Minibinder replacements against a bacterial DUF815 domain-containing protein

The target was a bacterial DUF815 domain-containing protein, or possibly one domain of it.

Target sequence: MIALFKEFKAASYRARTSSFKPIKNLDLVDFKDLLFLDKEFNILKNNMNNFLQNKAYQHCLLAGAKGCGKSSLIKAIFNEFIKSDLRIVEVFKEDLSHLRYIIDDLSELEYKFVIFLDDISFSINDDSFKALKPILDGGCEKLSDNIMFILSSNYKNLLKSSNINYQDADFKDESDDRFALKERFGIWLNFYSMSQEQYLSIVKSLFKDEFSDEIKAKALEFANLKGTKNGRIAKQFYELKKDLND

Starting minibinder sequence: SEARRARIDAQIAAVKDRISAIQDKAFGKALRRAATGDPNADADPDDEPYDVIEGGDDPDDPVLVALTKRQNRELVRLPGRYVELVEERRQ

Backbone model:
Amino acid sequence: MIALFKEFKAASYRARTSSFKPIKNLDLVDFKDLLFLDKEFNILKNNMNNFLQNKAYQHCLLAGAKGCGKSSLIKAIFNEFIKSDLRIVEVFKEDLSHLRYIIDDLSELEYKFVIFLDDISFSINDDSFKALKPILDGGCEKLSDNIMFILSSNYKNLLKSSNINYQDADFKDESDDRFALKERFGIWLNFYSMSQEQYLSIVKSLFKDEFSDEIKAKALEFANLKGTKNGRIAKQFYELKKDLND
Amino acid sequence: SEARRARIDAQIAAVKDRISAIQDKAFGKALRRAATGDPNADADPDDEPYDVIEGGDDPDDPVLVALTKRQNRELVRLPGRYVELVEERRQ
């Protein structure tokens, strides 16, 4: 295990084999390529500096729709600290039953670990919540100071958990548990998708007098192929068209 | 100059803060309405017919929140302003 993290900066956990699989080709993002995320980047960068310097740090929750920049932001943060003792361990939702074992293994190592958990639900009936709650609540064993959680969740999961029948006794208990978890994440960042009008406003601002119905149609087609509408996609489309016209 | 870049950076931050404030307010209303079951929780007396913020991962089950017409017009305009400032900073 130590030898793996000497050679590799990131790994994915595999519950079936109880092992860490190294990520050989880490996808990195330059923070300069992030639009609308400067504030979020600086918040996470400062927290990461504290973590790496053995200062007080916070666990992080990134809430928002898929394609709103959560993954790009995490990749940009990791790129910023690529030469440090930082290591990333990705744990998938289906493998969360092993989370305590993962923490025990990583706590003994000299590196600073971010455990990245994607698509987490805070519903009491969801296996993600059941696995995570006892660890973050802190029982008798204090979480090692070389472990930071970064979680991602979407608004559907957050709003769905809030739609539980208000008069149901189970709702009251689940609400109390969610407040406890929310307090464990001192950094809570919200990510919002763009409407088509917002995306096209960006495209129009980039193309200026060259903006046309043809450019509009192609910009929308490009966003559909990429699966999302955001400032980065608008910029990529603009640069692609600029290069082709040259 | 460093002073010019600082002024533009402050303008960029202000536009980002305004975008976030509108989005956070609309999302907060949606959460409170969902938690109480009251579709009128935190009703704004200035509310008008709404446009929708799409925020879900599933195109067949989107997360929909409401904006006033005024809020929506700002959210359409401000991203373009943000990009103009970023381009100005590069010059």

Every structure and every effect on binding described here was a computational prediction, not a measurement.

1. With the starting design as the template, binder Lys16 was changed to Pro and Ala35 to Val, both in helix 1. Lys16 had lain against target Phe36, hydrogen-bonded to its backbone and formed a salt bridge with target Glu40, while Ala35 only grazed target Ser162, Tyr166 and Phe171. All told, the mutant was predicted to bind far more weakly. It had no reliable placement on the target. Proline was the likelier culprit, since it removes the charge and strains a helix, but neither replacement was tested alone.

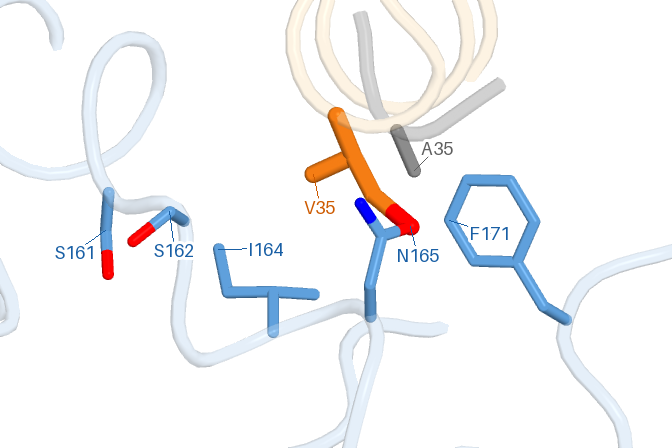
Binder Ala35 to Val near target Ser162, Ile164 and Phe171, with the old side chain gray, the new one orange and target residues blue. Throughout, dashed lines are the polar contacts of just the one model drawn; only those that persist from model to model count as bonds in the text.

2. Binder Asp24 to Glu, in helix 1, was paired with Val76 to Ala, in helix 3. Asp24 had hydrogen-bonded to target Tyr192, and Val76 had rested on target Glu197, its backbone bonded to target Ser201. The mutant's predicted hold on the target was weaker. Glu24 bonded to target Asn190 instead, Ala76 kept only the backbone bond, and binder Val83 gained packing on target Phe36 as Lys16 lost it. Either the redirected bond or the smaller side chain could have been responsible.

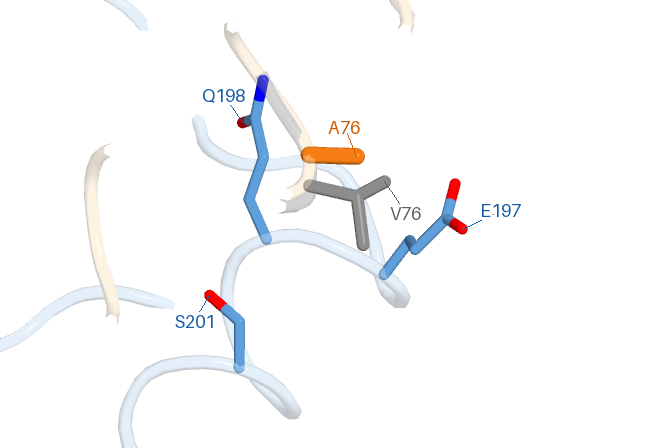
Binder Val76 to Ala beside target Glu197, Gln198 and Ser201.

3. Binder Asp24, the partner of target Tyr192, went to Thr, and Tyr82 went to Leu. From helix 3, Tyr82 had covered target Phe36 and hydrogen-bonded to its backbone. One would have expected this mutant to bind much more weakly than the template. No dependable complex emerged. Leucine has neither the ring nor the hydroxyl of tyrosine, so the grip on that target loop probably suffered, though Thr24 may have contributed.

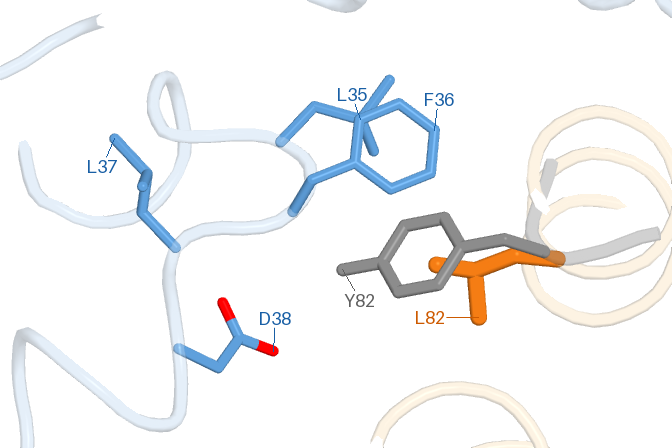
Binder Tyr82 to Leu next to target Leu35, Phe36, Leu37 and Asp38.

4. The single replacement was binder Pro79 to Asp, in helix 3, where the proline had nestled against target Phe36, Gln198 and Ile202. The computational call was that binding fell sharply. The mutant could not be placed with confidence, plausibly because a carboxylate is costly to bury between a phenylalanine and an isoleucine.

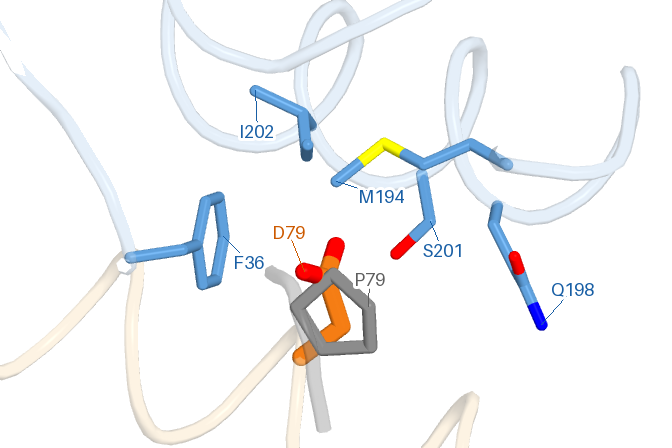
Binder Pro79 to Asp near target Phe36, Gln198 and Ile202, with the mutant overlaid on the template's pose.

5. Two binder loop residues changed, Glu54 to Asp and Asp61 to Thr. The backbone of Glu54 had hydrogen-bonded to target Ser193, and Asp61 had formed a salt bridge with target Lys156. When these were introduced, predicted binding held roughly steady, and the template was kept. Asp54 leaned on target Tyr155 and Thr61 hydrogen-bonded to Lys156, while binder Ile53 and Leu75 picked up contacts with target Tyr192 and Gln198, respectively. The new interactions apparently offset the old.

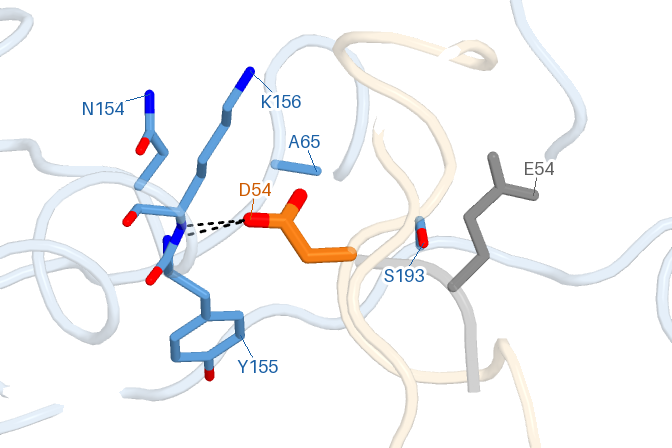
Binder Glu54 to Asp near target Tyr155, Lys156 and Ser193, with the old binder superposed on the new pose.

6. Binder Val83 to Glu altered a helix 3 residue that had sat against target Ile202 and Leu206. Applied to the template, it disfavored binding in the prediction. The binder's position became uncertain. Those two aliphatic side chains offer a charge no partner, which probably made glutamate a poor fit.

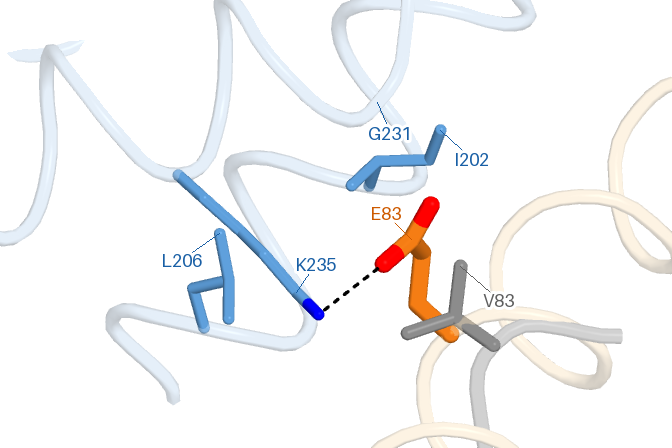
Binder Val83 to Glu facing target Ile202, Leu206 and Lys235.

7. Binder Tyr82 to Leu returned, now with Glu87 to Gln farther along helix 3. Tyr82 had gripped target Phe36, and Glu87 had made a salt bridge with target Lys235. Overall, the mutant was computed to bind more weakly, and it lacked a trustworthy pose. Both mutants carrying Leu82 had now lost ground, which suggested that the tyrosine mattered, although each had a second replacement.

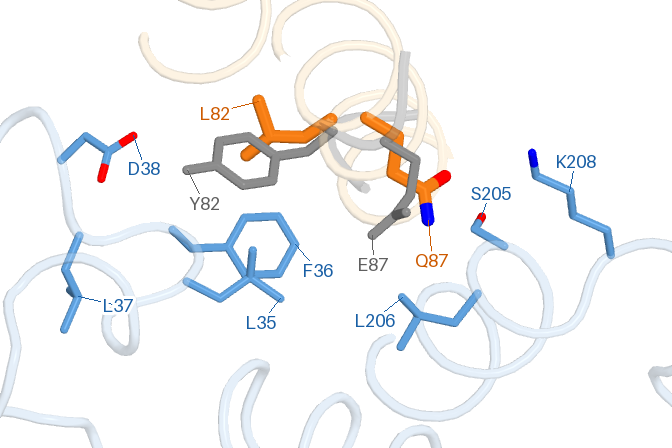
Binder Tyr82 to Leu and Glu87 to Gln, with target Phe36, Asp38, Leu206 and Lys208.

8. In helix 3, binder Val76 became Leu and Arg90 became Tyr. Val76 had touched target Glu197 and Ser201, and Arg90 had stood near the like charge of target Lys235. The modelled hold was essentially unchanged, so neither replacement was kept. The binder shifted, Leu76 added packing on target Gln198, binder Val83 reached target Phe36, and Tyr90 found no lasting partner. Extra packing and the removal of a possible repulsion brought no evident net benefit.

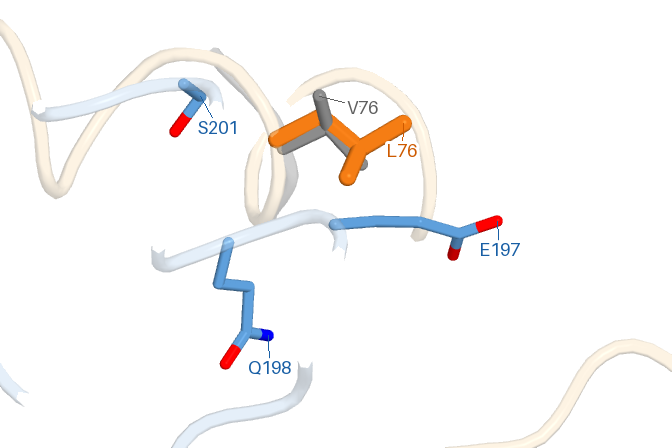
Binder Val76 to Leu against target Glu197, Gln198 and Ser201.

9. Binder Pro79, in contact with target Phe36, Gln198 and Ile202, was replaced by Ala. One would have expected this mutant to bind more tightly, and it became the template. Ala79 kept Phe36 and Ile202, while binder Val76, Val83 and Val86 gained packing on target Gln198, Phe36 and Leu35, respectively. Binder Asp17 lost its salt bridge to target Lys39. Alanine favors a helix and, unlike aspartate, is nonpolar, so it may have let helix 3 settle better onto this hydrophobic patch.

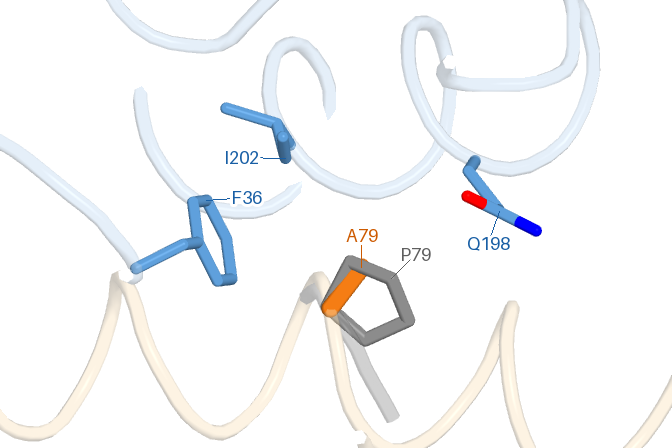
Binder Pro79 to Ala among target Phe36, Gln198 and Ile202.

10. On the Ala79 template, binder Asp17 went to Glu in helix 1 and Glu84 to Gln in helix 3. They had only brushed target Lys39 and Ser205, respectively. The predicted effect on binding was about flat, and the template stood. The longer Glu17 lay along Lys39 and restored the salt bridge, while Gln84 remained marginal. That ion pair seemed to be worth little, as is common where water competes for the charges.

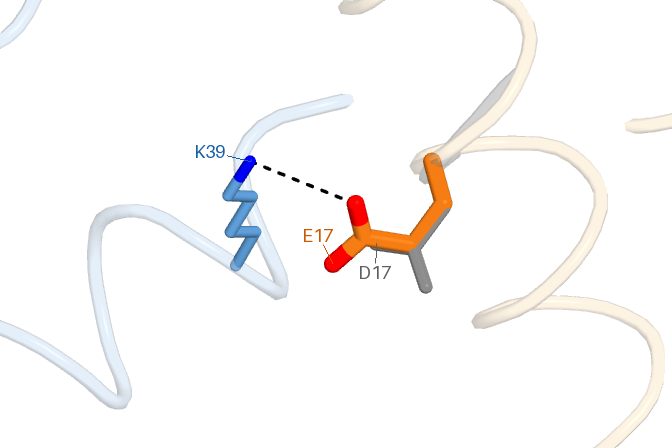
Binder Asp17 to Glu beside target Lys39.

11. Binder Asp24 to His came with Val76 to Tyr. Asp24 had bonded to target Tyr192, and Val76 now rested on target Glu197 and Gln198, with its backbone bonded to Ser201. With both introduced, predicted binding declined steeply. His24 kept its bond and packed against Tyr192, and Tyr76 lay on Glu197 and Ser201, but the binder moved. Binder Arg90 found the backbone of target Lys32, while Val83, Val86 and Glu87 lost their packing on target Phe36, Leu35 and Leu206, respectively. The bulky tyrosine may have displaced helix 3, though the histidine could not be excluded.

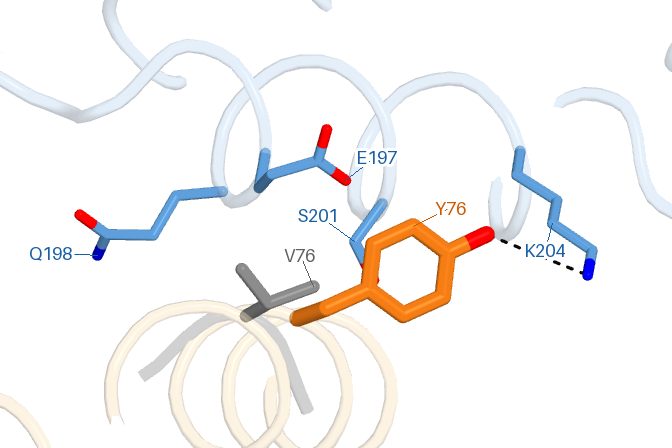
Binder Val76 to Tyr near target Glu197, Gln198, Ser201 and Lys204.

12. Binder Asp61 to Ser changed a loop residue that, in this template, scarcely reached target Lys156. The replacement strongly disfavored binding in the model. Ser61 lay against Lys156, and binder Asp17 regained its salt bridge to target Lys39. These contacts did not explain the loss, and charge alone was an unconvincing reason, since Thr61 had been tolerated alongside Asp54.

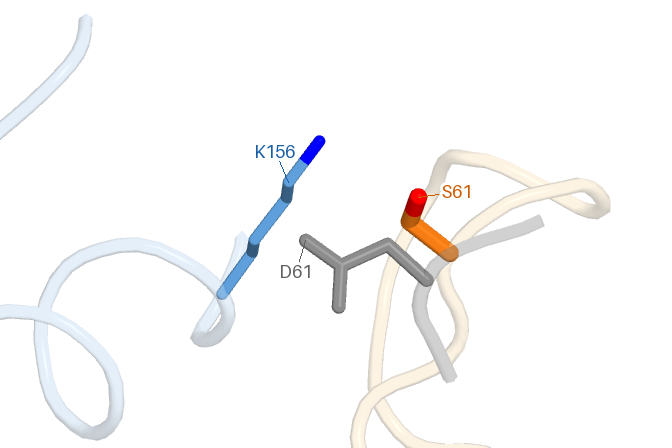
Binder Asp61 to Ser next to target Lys156.

13. Binder Ile53, a loop residue with no persistent target contact, was shortened to Val. All told, the mutant was predicted to bind no differently, and it was not adopted. Val53 also stayed clear of the target, so the missing carbon presumably had little to do at the interface.

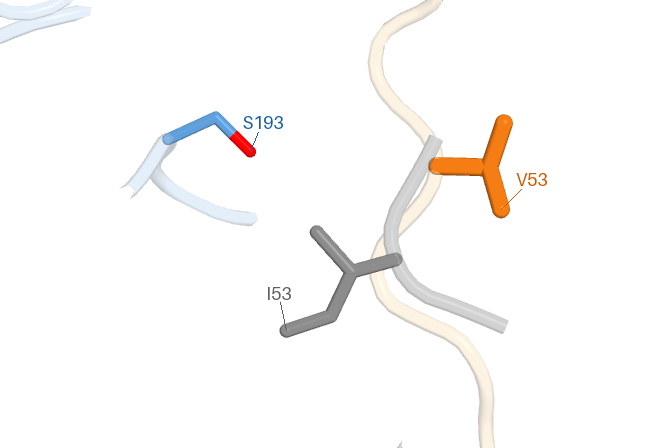
Binder Ile53 to Val, with target Ser193.

14. Binder Val83 to Leu enlarged a residue surrounded by target Phe36, Ile202, Ser205 and Leu206. The computed hold on the target was far weaker. The binder shifted, Leu83 retained only Phe36, and the backbone hydrogen bonds from binder Val76 and Gly80 to target Ser201 and Ser205 were lost. Leucine was probably too long for the site and pushed the helices apart. Together with the glutamate mutant, this suggested a need for a compact nonpolar side chain.

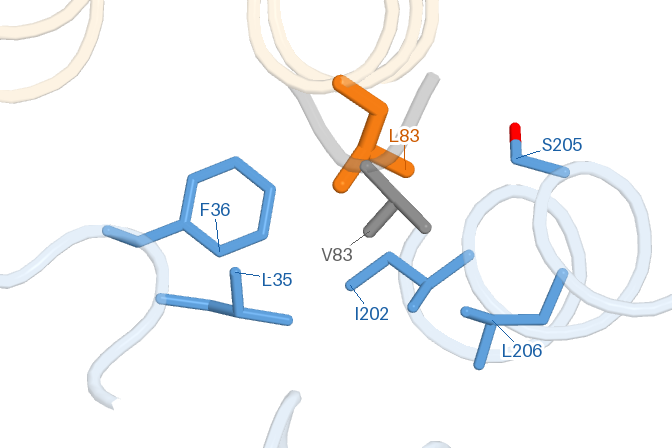
Binder Val83 to Leu among target Phe36, Ile202, Ser205 and Leu206.

15. Binder Leu75 to Ile and Gly80 to Tyr both fell in helix 3. Leu75 had leaned on target Gln198, and the Gly80 backbone had hydrogen-bonded to target Ser201 and Ser205. One would have expected much weaker binding from this mutant than from the template. No convincing pose was found. Glycine allows helices to approach closely, and a tyrosine there probably had no room, although Ile75 was not tested separately.

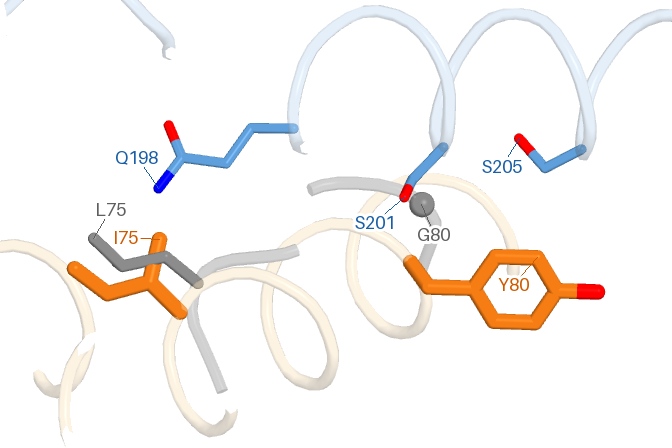
Binder Gly80 to Tyr and Leu75 to Ile opposite target Gln198, Ser201 and Ser205.

16. Binder Ile53 to Glu was combined with Glu87 to Gln. Ile53 had no regular partner, and Glu87 in this template lay against target Leu206. The call from the prediction was that binding rose substantially, and the mutant became the template. Glu53 still made no steady contact, and Gln87 stayed on Leu206. Elsewhere, binder Tyr50 and Asp57 settled onto target Ser195, and Asp57 bonded to the backbone of target Gln196, while binder Val83 and Val86 let go of target Phe36 and Leu35. Glu53 may have reseated the loop, or a neutral amide may have suited Leu206 better. The credit could not be divided, and Gln87 had earlier appeared with Leu82 in a mutant predicted to be weaker.

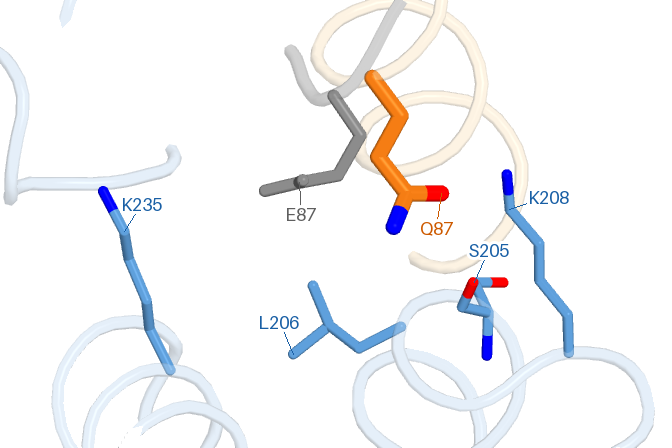
Binder Glu87 to Gln near target Ser205, Leu206, Lys208 and Lys235.

17. On the template carrying Glu53, Ala79 and Gln87, binder Asp61 went to Glu and Arg90 to His. Asp61 now hydrogen-bonded to target Ser193, and Arg90 remained near target Lys235. When the pair was introduced, predicted binding declined. Glu61 kept the bond and added packing on Ser193, while His90 had no stable contact. However, binder Asp57 lost target Ser195 and Gln196, and binder Leu31 lost target Leu159. The longer acid may have disturbed the loop, but its effect was not isolated.

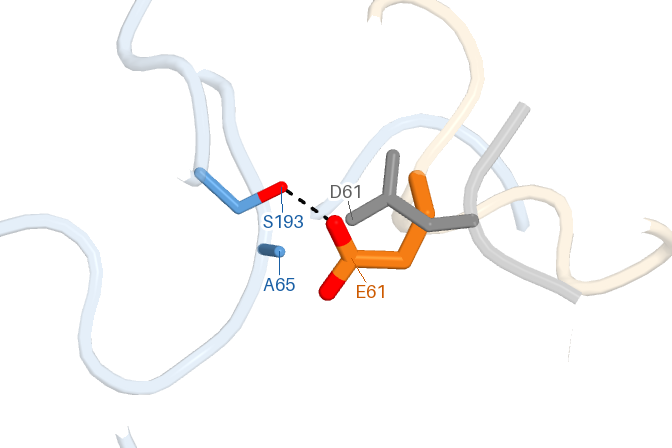
Binder Asp61 to Glu near target Ala65 and Ser193.

18. Binder Leu31 to Ile, in helix 1, accompanied Glu84 to Asp, in helix 3. Leu31 had rested on target Leu159, and Glu84 had skimmed target Ser205. Applied to the template, the pair was about neutral for predicted binding and was not kept. Ile31 preserved the Leu159 contact, Asp84 hydrogen-bonded to Ser205 and formed a salt bridge with target Lys208, and binder Gln87 also bonded to Lys208. Once again, added polar contacts seemed to count for little.

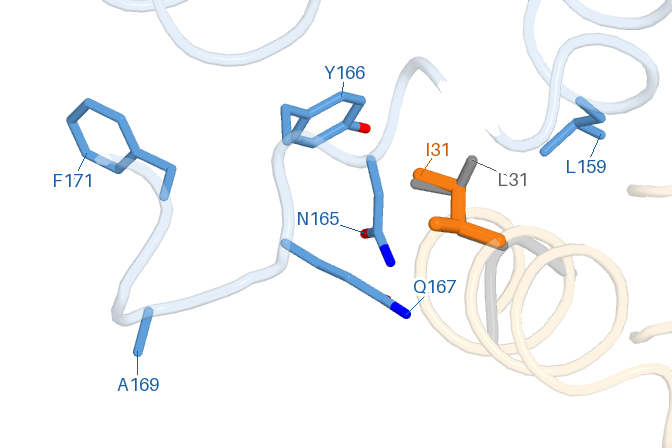
Binder Leu31 to Ile near target Leu159, Tyr166 and Phe171.

The best design was mutant 16, carrying Ile53 to Glu, Pro79 to Ala and Glu87 to Gln. It had a confidently modelled interface and was predicted to bind far better than the starting design.

Final sequence: SEARRARIDAQIAAVKDRISAIQDKAFGKALRRAATGDPNADADPDDEPYDVEEGGDDPDDPVLVALTKRQNRELVRLAGRYVELVQERRQ

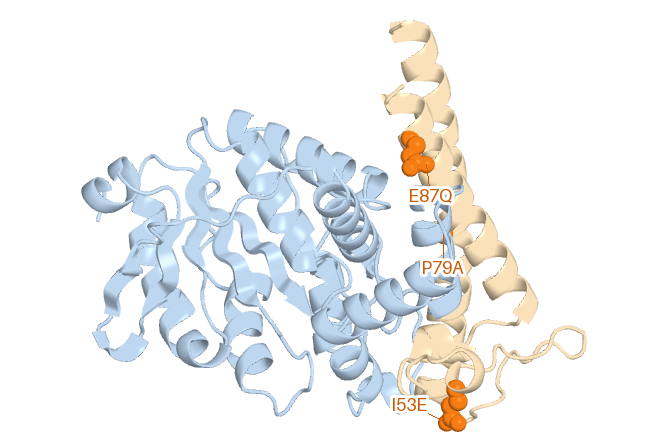
The final complex, with the target pale blue, the binder pale orange and the side chains that differ from the start as orange spheres.

The predictions favored a close fit of binder helix 3 against target Phe36 and the target helix bearing Ile202 and Leu206. That meant small nonpolar Ala at binder position 79, compact Val at 83 and probably Gly at 80, whose backbone met target Ser201 and Ser205. Binder Tyr82 and Lys16 appeared to secure the Phe36 loop by packing and hydrogen bonding, and position 76 seemed to suit a medium aliphatic residue such as Val or Leu.

In the final model, binder Gln23, Asp24 and Phe27 met target Tyr192, while nonpolar Leu31 and Ala34 covered target Leu159. Binder Tyr50, Asp57 and Asp61 engaged the target stretch from Ser193 to Gln196. The predictions favored keeping Asp61 and taking Glu53 and Gln87 together. They argued against an acid at 79 or 83, a longer side chain at 83 and, less certainly, aromatic bulk at 76 or 80, Leu at 82 and Pro at 16. Extra salt bridges at the margins brought no predicted gain.